# A minibinder against an HDOD domain from Tepidiphilus

The starting design is a 70-residue minibinder that lays its strands and a helix against a largely helical HDOD domain from Tepidiphilus.

Target sequence: MERLEHPLPDAAAWIRFFAERADKVPILRHTKRRLEELRPAAETLNAHVLSQVVLQDPLLTLRLMVTLQKRRPPDLRTRELTTIDRILLMLGIRAFYAECDRMTLVEEELADQPRELAMLLRLIARLRRAARFAREWALLRRDIEVSEVVVAALLHDITEVLMWLYAPRLMSLLIRLRRTYPAIPLEQLQRKVFNATEVEIRNGLIDALELPEILKKLLDDHHLENPRTRTVWLATRLARHLAHGWNDPRIPADLDAIQELVHVNREILLKQLGAPEEVMARLLGPTNAETPPTRTDGGEPSNVTPAPPHGK

Starting binder: MGVSELKVDKKIYYVAYESDDEDNIKNVKVAGIAGLKDEKLYELLNDKKFESLKELIKILEENGYEVEIE

Computed backbone of the complex, before any changes:
Amino acid sequence: MERLEHPLPDAAAWIRFFAERADKVPILRHTKRRLEELRPAAETLNAHVLSQVVLQDPLLTLRLMVTLQKRRPPDLRTRELTTIDRILLMLGIRAFYAECDRMTLVEEELADQPRELAMLLRLIARLRRAARFAREWALLRRDIEVSEVVVAALLHDITEVLMWLYAPRLMSLLIRLRRTYPAIPLEQLQRKVFNATEVEIRNGLIDALELPEILKKLLDDHHLENPRTRTVWLATRLARHLAHGWNDPRIPADLDAIQELVHVNREILLKQLGAPEEVMARLLGPTNAETPPTRTDGGEPSNVTPAPPHGK
Amino acid sequence: MGVSELKVDKKIYYVAYESDDEDNIKNVKVAGIAGLKDEKLYELLNDKKFESLKELIKILEENGYEVEIE
């Protein structure tokens, strides 16, 4: 796997670099093991069961979506969302497993950079958590297609995933600059390190890979009036804040906004989120406005998704 | 979510995890392990839940590993 030690000259160069490799990205070791556990029964399994394993891995999800588009005749290509279970059926389960046998592993490709690998694995875990939130909240509403918000949440930071994978030292530099200069907007630091912003590359990559057009809308913070977009936004936002633990002072406001989205009381929402008993007691309180924990952390919740620019 | 540096049998590993409390590292679910080639250690930790990092370490020690936290 080719890794970059120096930034590419602009967003177009980054988009081309990732687009040329998107159908060859490595997958998670955990994903490969889960697929192998299912192999003895694969031809009799419901493709939905396999799709649930795929949707735990943003790299495999991306790879399958790109592979499907490359295999379609040009006159049958569409920018509509094809669900992962349908992609598996269209590719064929036997052919899918043959392809899996040729896939490399993220943990092997980055074995010589274990600190950066751990940061990538943490980012992927956060994206999985966001996708779970989006799924649960979409199921509570009748007007949201579950599959599209799950995919959008899972792929929300796909550019950052690809940057950790192909340019891990540049990502480490960005993280260090973020810590050293917390007052400098993230976009400015990104232009310094990458000669482009994450948002520029993401939007162009969606087009270059012919991914579903709905993803541009669901990831666009300028369309939060759309409950589908708001679901994805809140899911990724809560996952970012929870990465610092349940004591993060932004969590009560997140819960307020989520309750407005899905119309459940706070106790039900916290149980759905898997909050521990002591967290439940604190955030529900004795019915008064809970006093936030006294945290002095003024930093961003994560360097992964700063206050995003309003992309166009 | 966090990353902890663990020294297991004098080798350094980085454990990526989900946690309910970043400061006290409670209710830990291991999301991934960097630097690991030991299959037994991988099976003990990967995708497993622990009440705390201390419990994770105890389980490793019960399985014959020498663990240090940096």
């Amino acid at each position: 796997m080719e890794r970059l030690e120096h930034p590419l000259p602009d967003a177009a160069a980054w988009i081309r670099f990732f687009a040329e490799r998107a159908d060859k990205v490595p997958i998670l070791r955990h994903t490969k093991r889960r697929l192998e556990e299912l192999r003895p029964a694969a031809e009799t399994l419901n493709a939905h069961v396999l799709s649930q394993v795929v949707l735990q891995d943003p790299l495999l999800t991306l790879r399958l979506m790109v592979t499907l588009q490359k295999r379609r005749p040009p006159d049958l290509r569409t920018r509509e969302l094809t669900t992962i279970d349908r992609i598996l059926l269209m590719l064929g389960i036997r052919a899918f497993y043959a392809e899996c046998d040729r896939m490399t592993l993220v943990e092997e490709e980055l074995a010589d950079q274990p600190r950066e690998l751990a940061m990538l694995l943490r980012l992927i875990a956060r994206l999985r958590r966001a996708a779970r939130f989006a799924r649960e909240w979409a199921l509570l509403r009748r007007d949201i297609e579950v599959s599209e918000v799950v995919v959008a949440a899972l792929l929300h930071d796909i550019t950052e995933v690809l940057m950790w994978l192909y340019a891990p030292r540049l990502m480490s530099l960005l993280i260090r600059l973020r810590r050293t200069y917390p007052a400098i907007p993230l976009e400015q630091l990104q232009r310094k390190v990458f000669n482009a912003t994450e948002v520029e590359i993401r939007n162009g990559l969606i087009d270059a890979l012919e991914l579903p057009e709905i993803l541009k809308k669901l990831l666009d913070d300028h369309h939060l009036e759309n409950p589908r977009t708001r679901t994805v936004w809140l899911a990724t936002r809560l996952a970012r804040h929870l990465a610092h633990g349940w004591n993060d002072p932004r969590i009560p406001a997140d819960l307020d906004a989520i309750q407005e989205l899905v119309h459940v009381n706070r106790e039900i929402l916290l149980k759905q989120l898997g909050a521990p008993e002591e967290v439940m007691a604190r955030l529900l309180g004795p019915t008064n406005a809970e006093t936030p924990p006294t945290r002095t952390d003024g930093g961003e919740p994560s360097n992964v998704t700063p206050a995003p620019p309003h992309g166009k | 979510m966090g990353v902890s540096e663990l020294k297991v049998d004098k080798k350094i590993y980085y454990v990526a995890y989900e946690s309910d409390d970043e400061d006290n590292i409670k209710n830990v679910k291991v999301a991934g392990i960097a630097g690991l080639k030991d299959e037994k250690l991988y099976e003990l930790l990967n995708d497993k839940k622990f009440e705390s990092l201390k419990e994770l370490i105890k389980i490793l020690e019960e399985n014959g590993y020498e663990v240090e936290i940096e």

The binder's first two strands lie along the target helix running from Pro114 past Arg122. A binder loop reaches the target's His244 and Trp246, while the binder's first helix faces the target's Arg29 and Arg33.

All structures and outcomes here are computed, with a predicted interface score standing in for an assay. Each trial makes substitutions in the reference, the best binder so far.

## What follows from aspartate 20 to phenylalanine, glutamate 22 to aspartate and tyrosine 42 to glutamate?

Predicted affinity falls. In the reference, Asp20 makes a backbone hydrogen bond with the target's Trp246, Glu22 rests on its His244, and Tyr42 lies against its Arg29 and Arg33. The variant has no reliable pose, so no single substitution can be blamed.

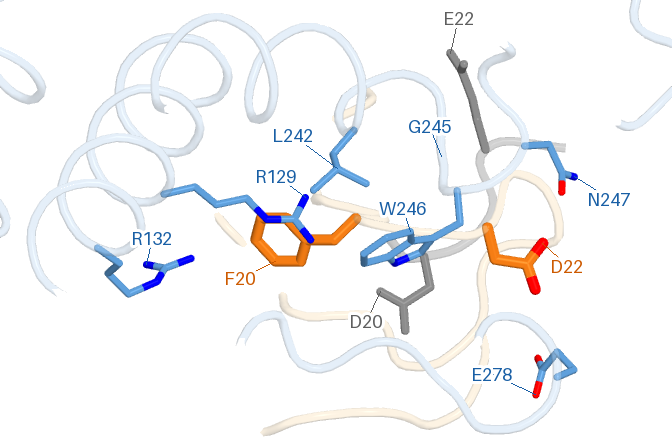
Substitutions to Phe20 and Asp22, overlaid on the earlier pose near the target's Trp246 and Asn247, with old side chains gray, new ones orange and target residues blue. In every panel, a dashed line is a polar contact in that particular model; the description keeps to bonds found in a majority of the models.

## How do alanine 31 to leucine, glutamate 43 to lysine and aspartate 47 to asparagine fare?

The variant is inferior by the score, and its placement is uncertain. Glu43 forms a salt bridge with the target's Arg33, which lysine would probably repel. Ala31, grazing the target's Ala125, and Asp47, against its His30, may also matter.

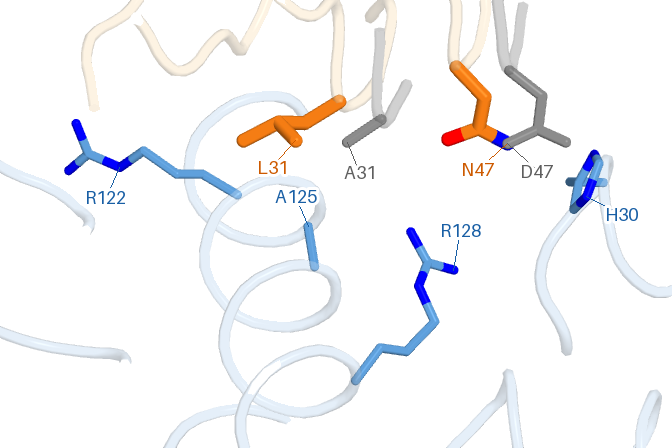
Substitutions to Leu31 and Asn47, with the target's His30, Ala125 and Arg128.

## What about tyrosine 14 to leucine with glutamate 43 to serine?

The predicted effect is negative, and no dependable pose emerges. Leucine lacks the ring and hydroxyl of Tyr14, which covers the target's Pro114 and hydrogen-bonds to its Arg115. Serine cannot keep the salt bridge to the target's Arg33. Either loss could be responsible.

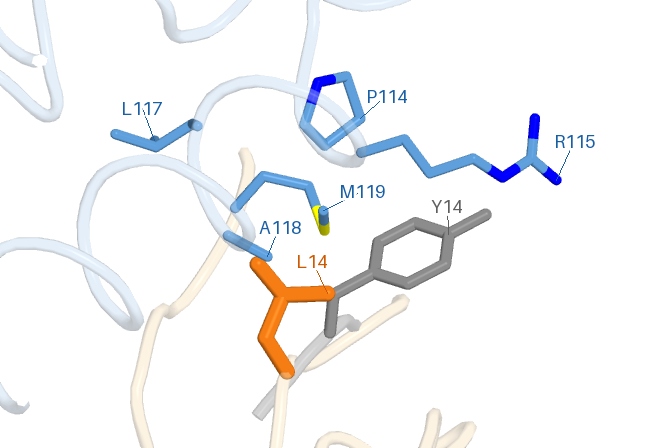
The substitution to Leu14, overlaid on the earlier pose beside the target's Pro114 and Arg115.

## What do tyrosine 14 to glutamate and alanine 31 to tryptophan do?

Predicted affinity falls, with the binder's position unresolved. Glutamate could pair with the target's Arg115 but offers no ring to cover its Pro114. Tryptophan may be too bulky beside the target's Ala125.

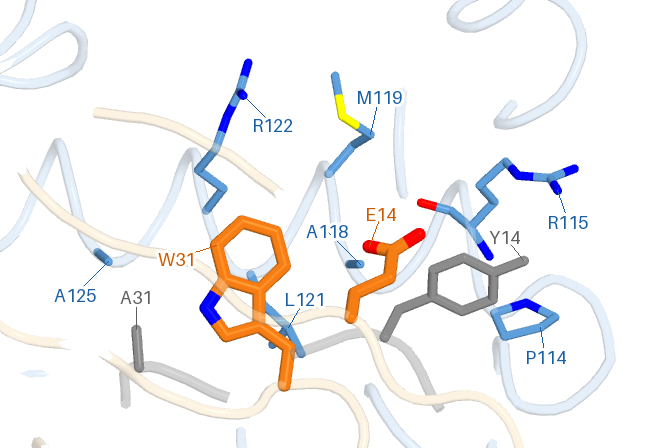
Substitutions to Glu14 and Trp31, overlaid on the earlier pose near the target's Arg115 and Ala125.

## How does valine 3 to isoleucine fare?

Predicted affinity rises, and this becomes the reference. Val3 touches only the target's Ala118, whereas isoleucine also reaches its Met119 and Arg122. The extra carbon probably improves nonpolar packing while keeping the branched shape that suits a strand.

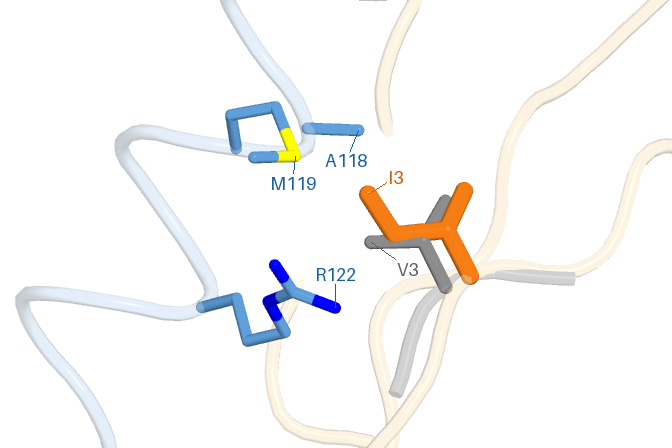
The substitution to Ile3, with the target's Ala118, Met119 and Arg122.

## What follows from glutamate 39 to lysine and tyrosine 42 to glutamate?

The predicted effect is strongly negative, and the variant cannot be placed reliably. Glu39 pairs with the target's Arg29 and Arg33, and Tyr42 leans on both. Reversing the charge and removing the ring plausibly undermine the same patch.

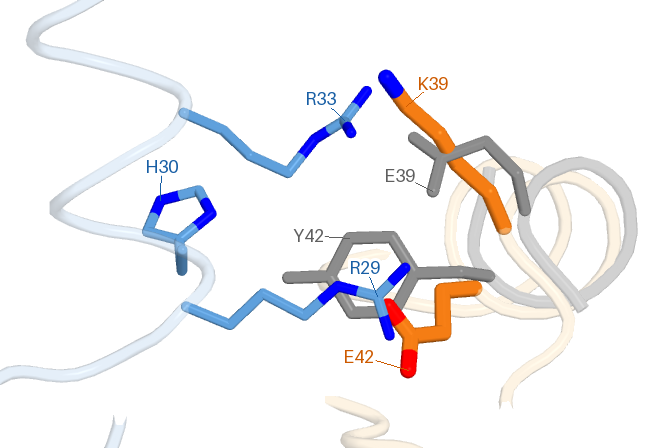
Substitutions to Lys39 and Glu42, overlaid on the earlier pose by the target's Arg29, His30 and Arg33.

## What about glutamate 5 to lysine with glutamate 43 to aspartate?

The pair is superior by the score and is carried forward. The shorter Asp43 keeps the salt bridge to the target's Arg33. Glu5 only brushes the target's Arg115, and Lys5 has no lasting contact. Elsewhere, Tyr14 gains packing on the target's Ala118 but loses its hydrogen bond to Arg115. These shifts do not clearly explain the gain.

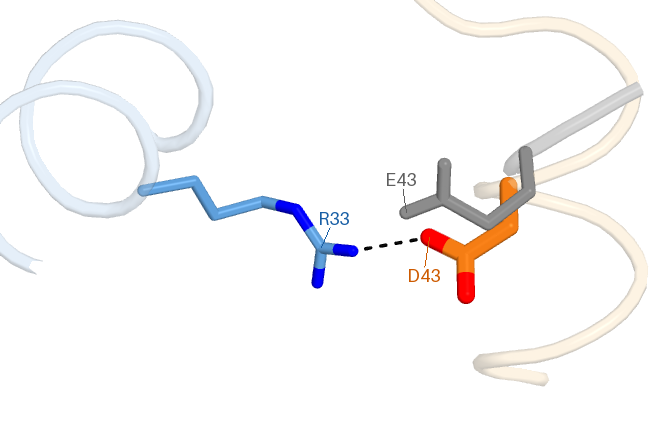
The substitution to Asp43, with the target's Arg33.

## What do methionine 1 to glutamate, glutamate 22 to leucine and glutamate 39 to aspartate do?

The predicted effect is positive, and all three enter the reference. Asp39 forms a salt bridge with the target's Arg33, which Glu39 by now hardly reaches. Leu22 keeps the contact with the target's His244, using a nonpolar side chain. Glu1 gives up methionine's broad packing for a backbone hydrogen bond to the target's Arg122, and the backbone of the binder's Tyr17 gains one too. The credit cannot be divided.

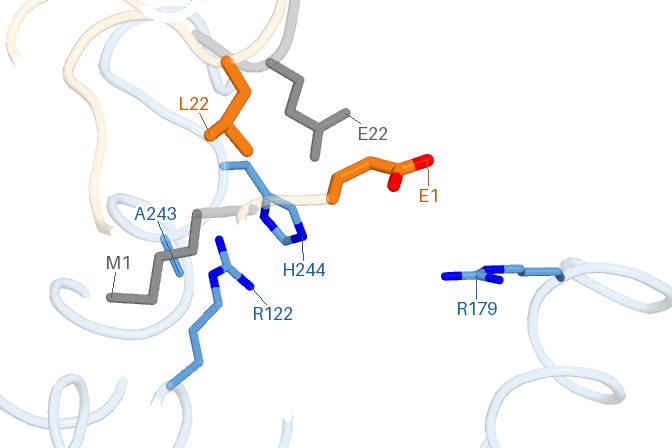
Substitutions to Glu1 and Leu22, with the old binder overlaid on the new pose near the target's Arg122 and His244.

## How do isoleucine 33 to phenylalanine, aspartate 39 to glutamate and tyrosine 42 to methionine fare?

Predicted affinity falls sharply, leaving no trustworthy pose. Methionine cannot reproduce Tyr42's hydrogen bond to the backbone of the target's His30. Position 39 reverts to a longer acid, and phenylalanine adds bulk where the binder's Ile33 just grazes the target's Leu121. Any of these could contribute.

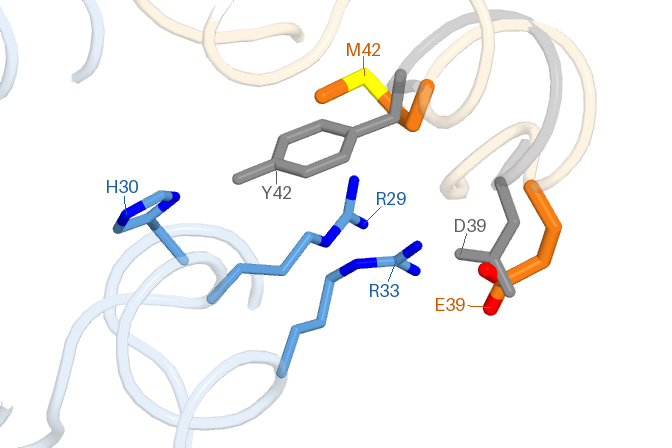
Substitutions to Met42 and Glu39, overlaid on the earlier pose beside the target's Arg29, His30 and Arg33.

## What does asparagine 46 to aspartate do?

It is far inferior by the score. Asn46 hydrogen-bonds to the target's His30, while Asp46 holds no stable contact. The binder's Tyr17 also loses its bond to the target's Arg122. Exchanging a neutral amide for a charge seems to disturb the wider fit.

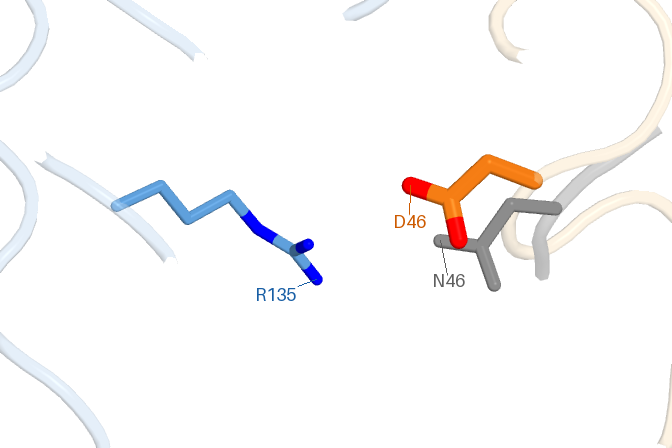
The substitution to Asp46, with the old binder overlaid on the new pose and the target's Arg135 drawn.

## What about asparagine 27 to tyrosine with alanine 31 to glutamate?

The predicted effect is strongly negative, and the pose is undetermined. Asn27 only skims the target's Pro276, and Ala31 its Leu121, Arg122 and Ala125. Such light contacts explain little, though larger side chains may not fit.

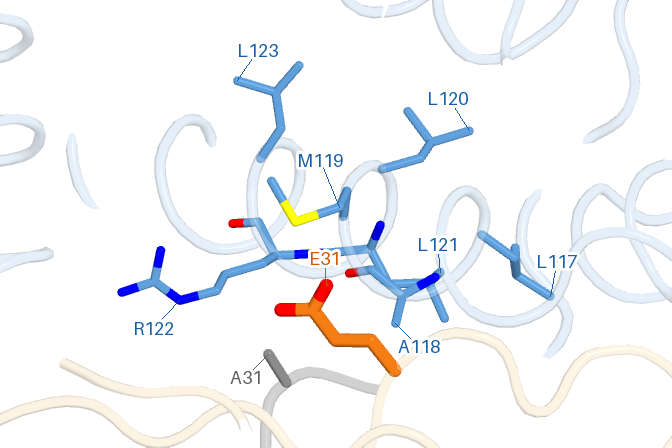
The substitution to Glu31, overlaid on the earlier pose near the target's Leu121 and Arg122.

## What follows from leucine 22 to aspartate and tyrosine 42 to glutamate?

Predicted affinity falls steeply, with no convincing pose. Leu22 rests on the target's His244, and Tyr42 on its Arg29 and Arg33. Acids might seem suited to these partners, but probably cannot replace the lost packing surface.

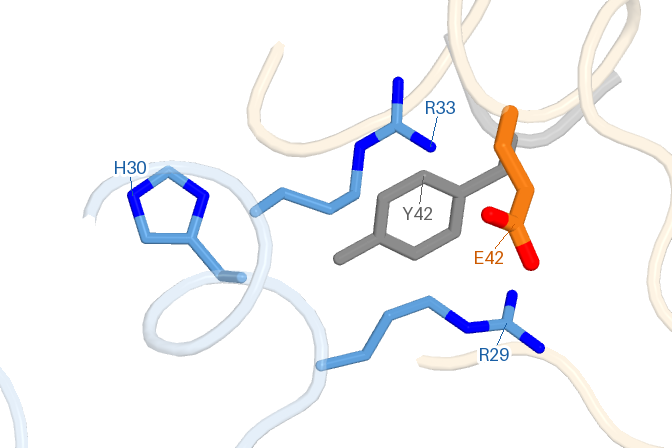
The substitution to Glu42, overlaid on the earlier pose by the target's Arg29, His30 and Arg33.

## How do aspartate 23 to glutamate and isoleucine 59 to valine fare?

The variant is superior by the score and becomes the reference. Neither position holds a consistent target contact before or after, so the contacts do not explain the gain.

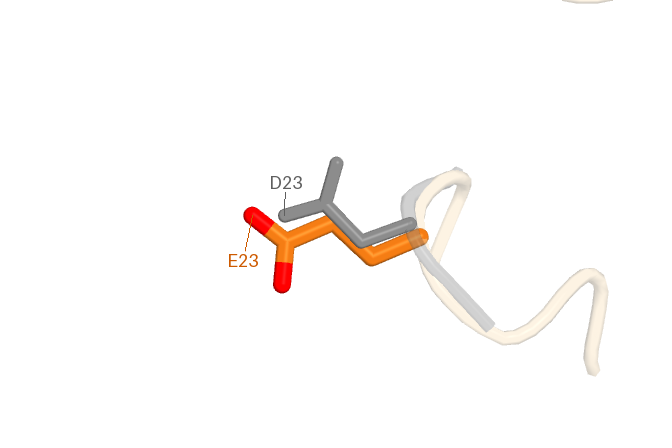
The substitution to Glu23, with no target residue near enough to draw.

## What do alanine 16 to glutamate, glutamate 18 to serine and aspartate 21 to serine do?

The predicted effect is strongly negative, and the binder finds no reliable placement. Ala16 sits against the target's Ala118 and Arg122, where glutamate may be too large. The serines remove acids lying loosely near the target's Arg126, Arg129 and Asn247, which could also count.

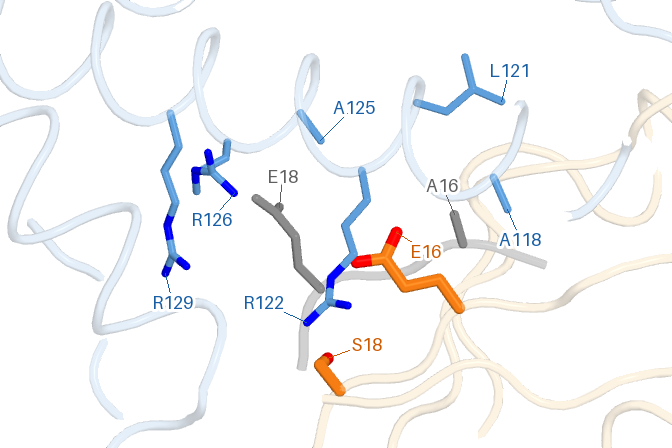
Substitutions to Glu16 and Ser18, with the target's Ala118, Arg122, Arg126 and Arg129.

## What about glycine 2 to aspartate with aspartate 20 to arginine?

Predicted affinity falls heavily, and the binder adopts a different pose. In the reference, Gly2's backbone bonds to the target's Arg122, while Asp20 hydrogen-bonds to its Trp246 and nestles against Pro276. Neither replacement keeps a stable contact. Lost glycine flexibility or a positive charge facing this arginine-rich surface could be the cause.

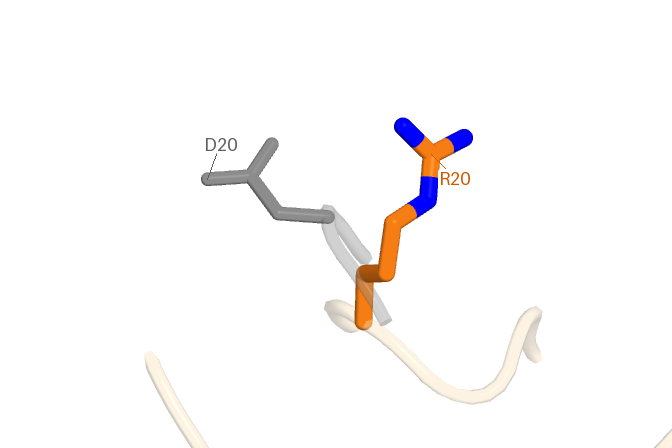
The substitution to Arg20, with the old binder overlaid on the new pose and no target residue near enough to draw.

## How does asparagine 46 to aspartate fare in the current reference?

It is again far inferior by the score. This time Asp46 keeps the hydrogen bond to the target's His30, so losing that bond cannot explain both results. Gly2 and Tyr17 lose their bonds to the target's Arg122, although Glu1 gains contacts. The shared loss at Tyr17 suggests an effect on how the whole binder sits.

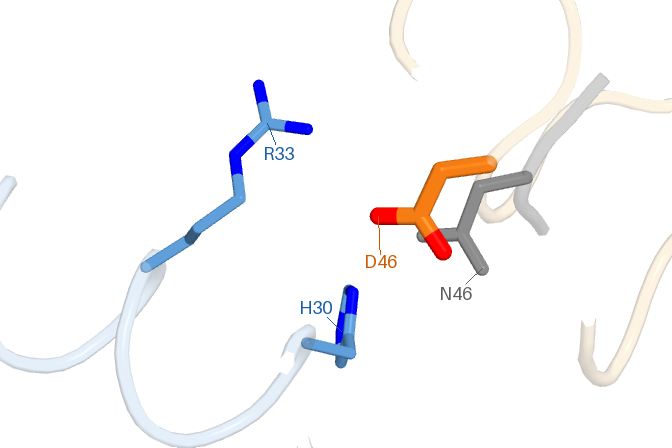
The substitution to Asp46, with the target's His30 and Arg33.

## Which design is best overall?

It is the reference carrying Glu1, Ile3, Lys5, Leu22, Glu23, Asp39, Asp43 and Val59. Its predicted affinity is far above the starting design's, and its interface is modelled with confidence.

Final binder: EGISKLKVDKKIYYVAYESDDLENIKNVKVAGIAGLKDDKLYDLLNDKKFESLKELIKVLEENGYEVEIE

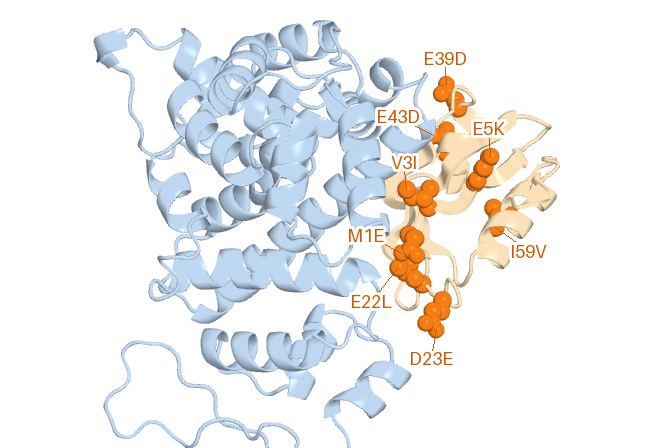
The final complex, with the target pale blue, the binder pale orange and side chains that differ from the start as orange spheres.

## What does this target want from a binder?

Along the target helix bearing Ala118, the predictions favor close nonpolar packing from the binder's Ile3, Tyr14, Ala16 and Ala34. The backbones of Gly2 and Tyr17 hydrogen-bond to the target's Arg122.

At the target's Arg29, His30 and Arg33, they favor short acids at binder positions 39 and 43, tyrosine at 42 and neutral asparagine at 46. At the target's His244 and Trp246, the favored binder loop offers Leu22 and Asp20, while the binder's Lys26 pairs with the target's Glu278.

The clearest thing to avoid is aspartate at binder position 46. The predictions also disfavor positive charges at 20, 39 or 43, larger residues at 16 or 31, and replacing either Tyr14 or Tyr42, though these appear only alongside other substitutions. Despite the target's many arginines, added acids do not reliably raise predicted affinity.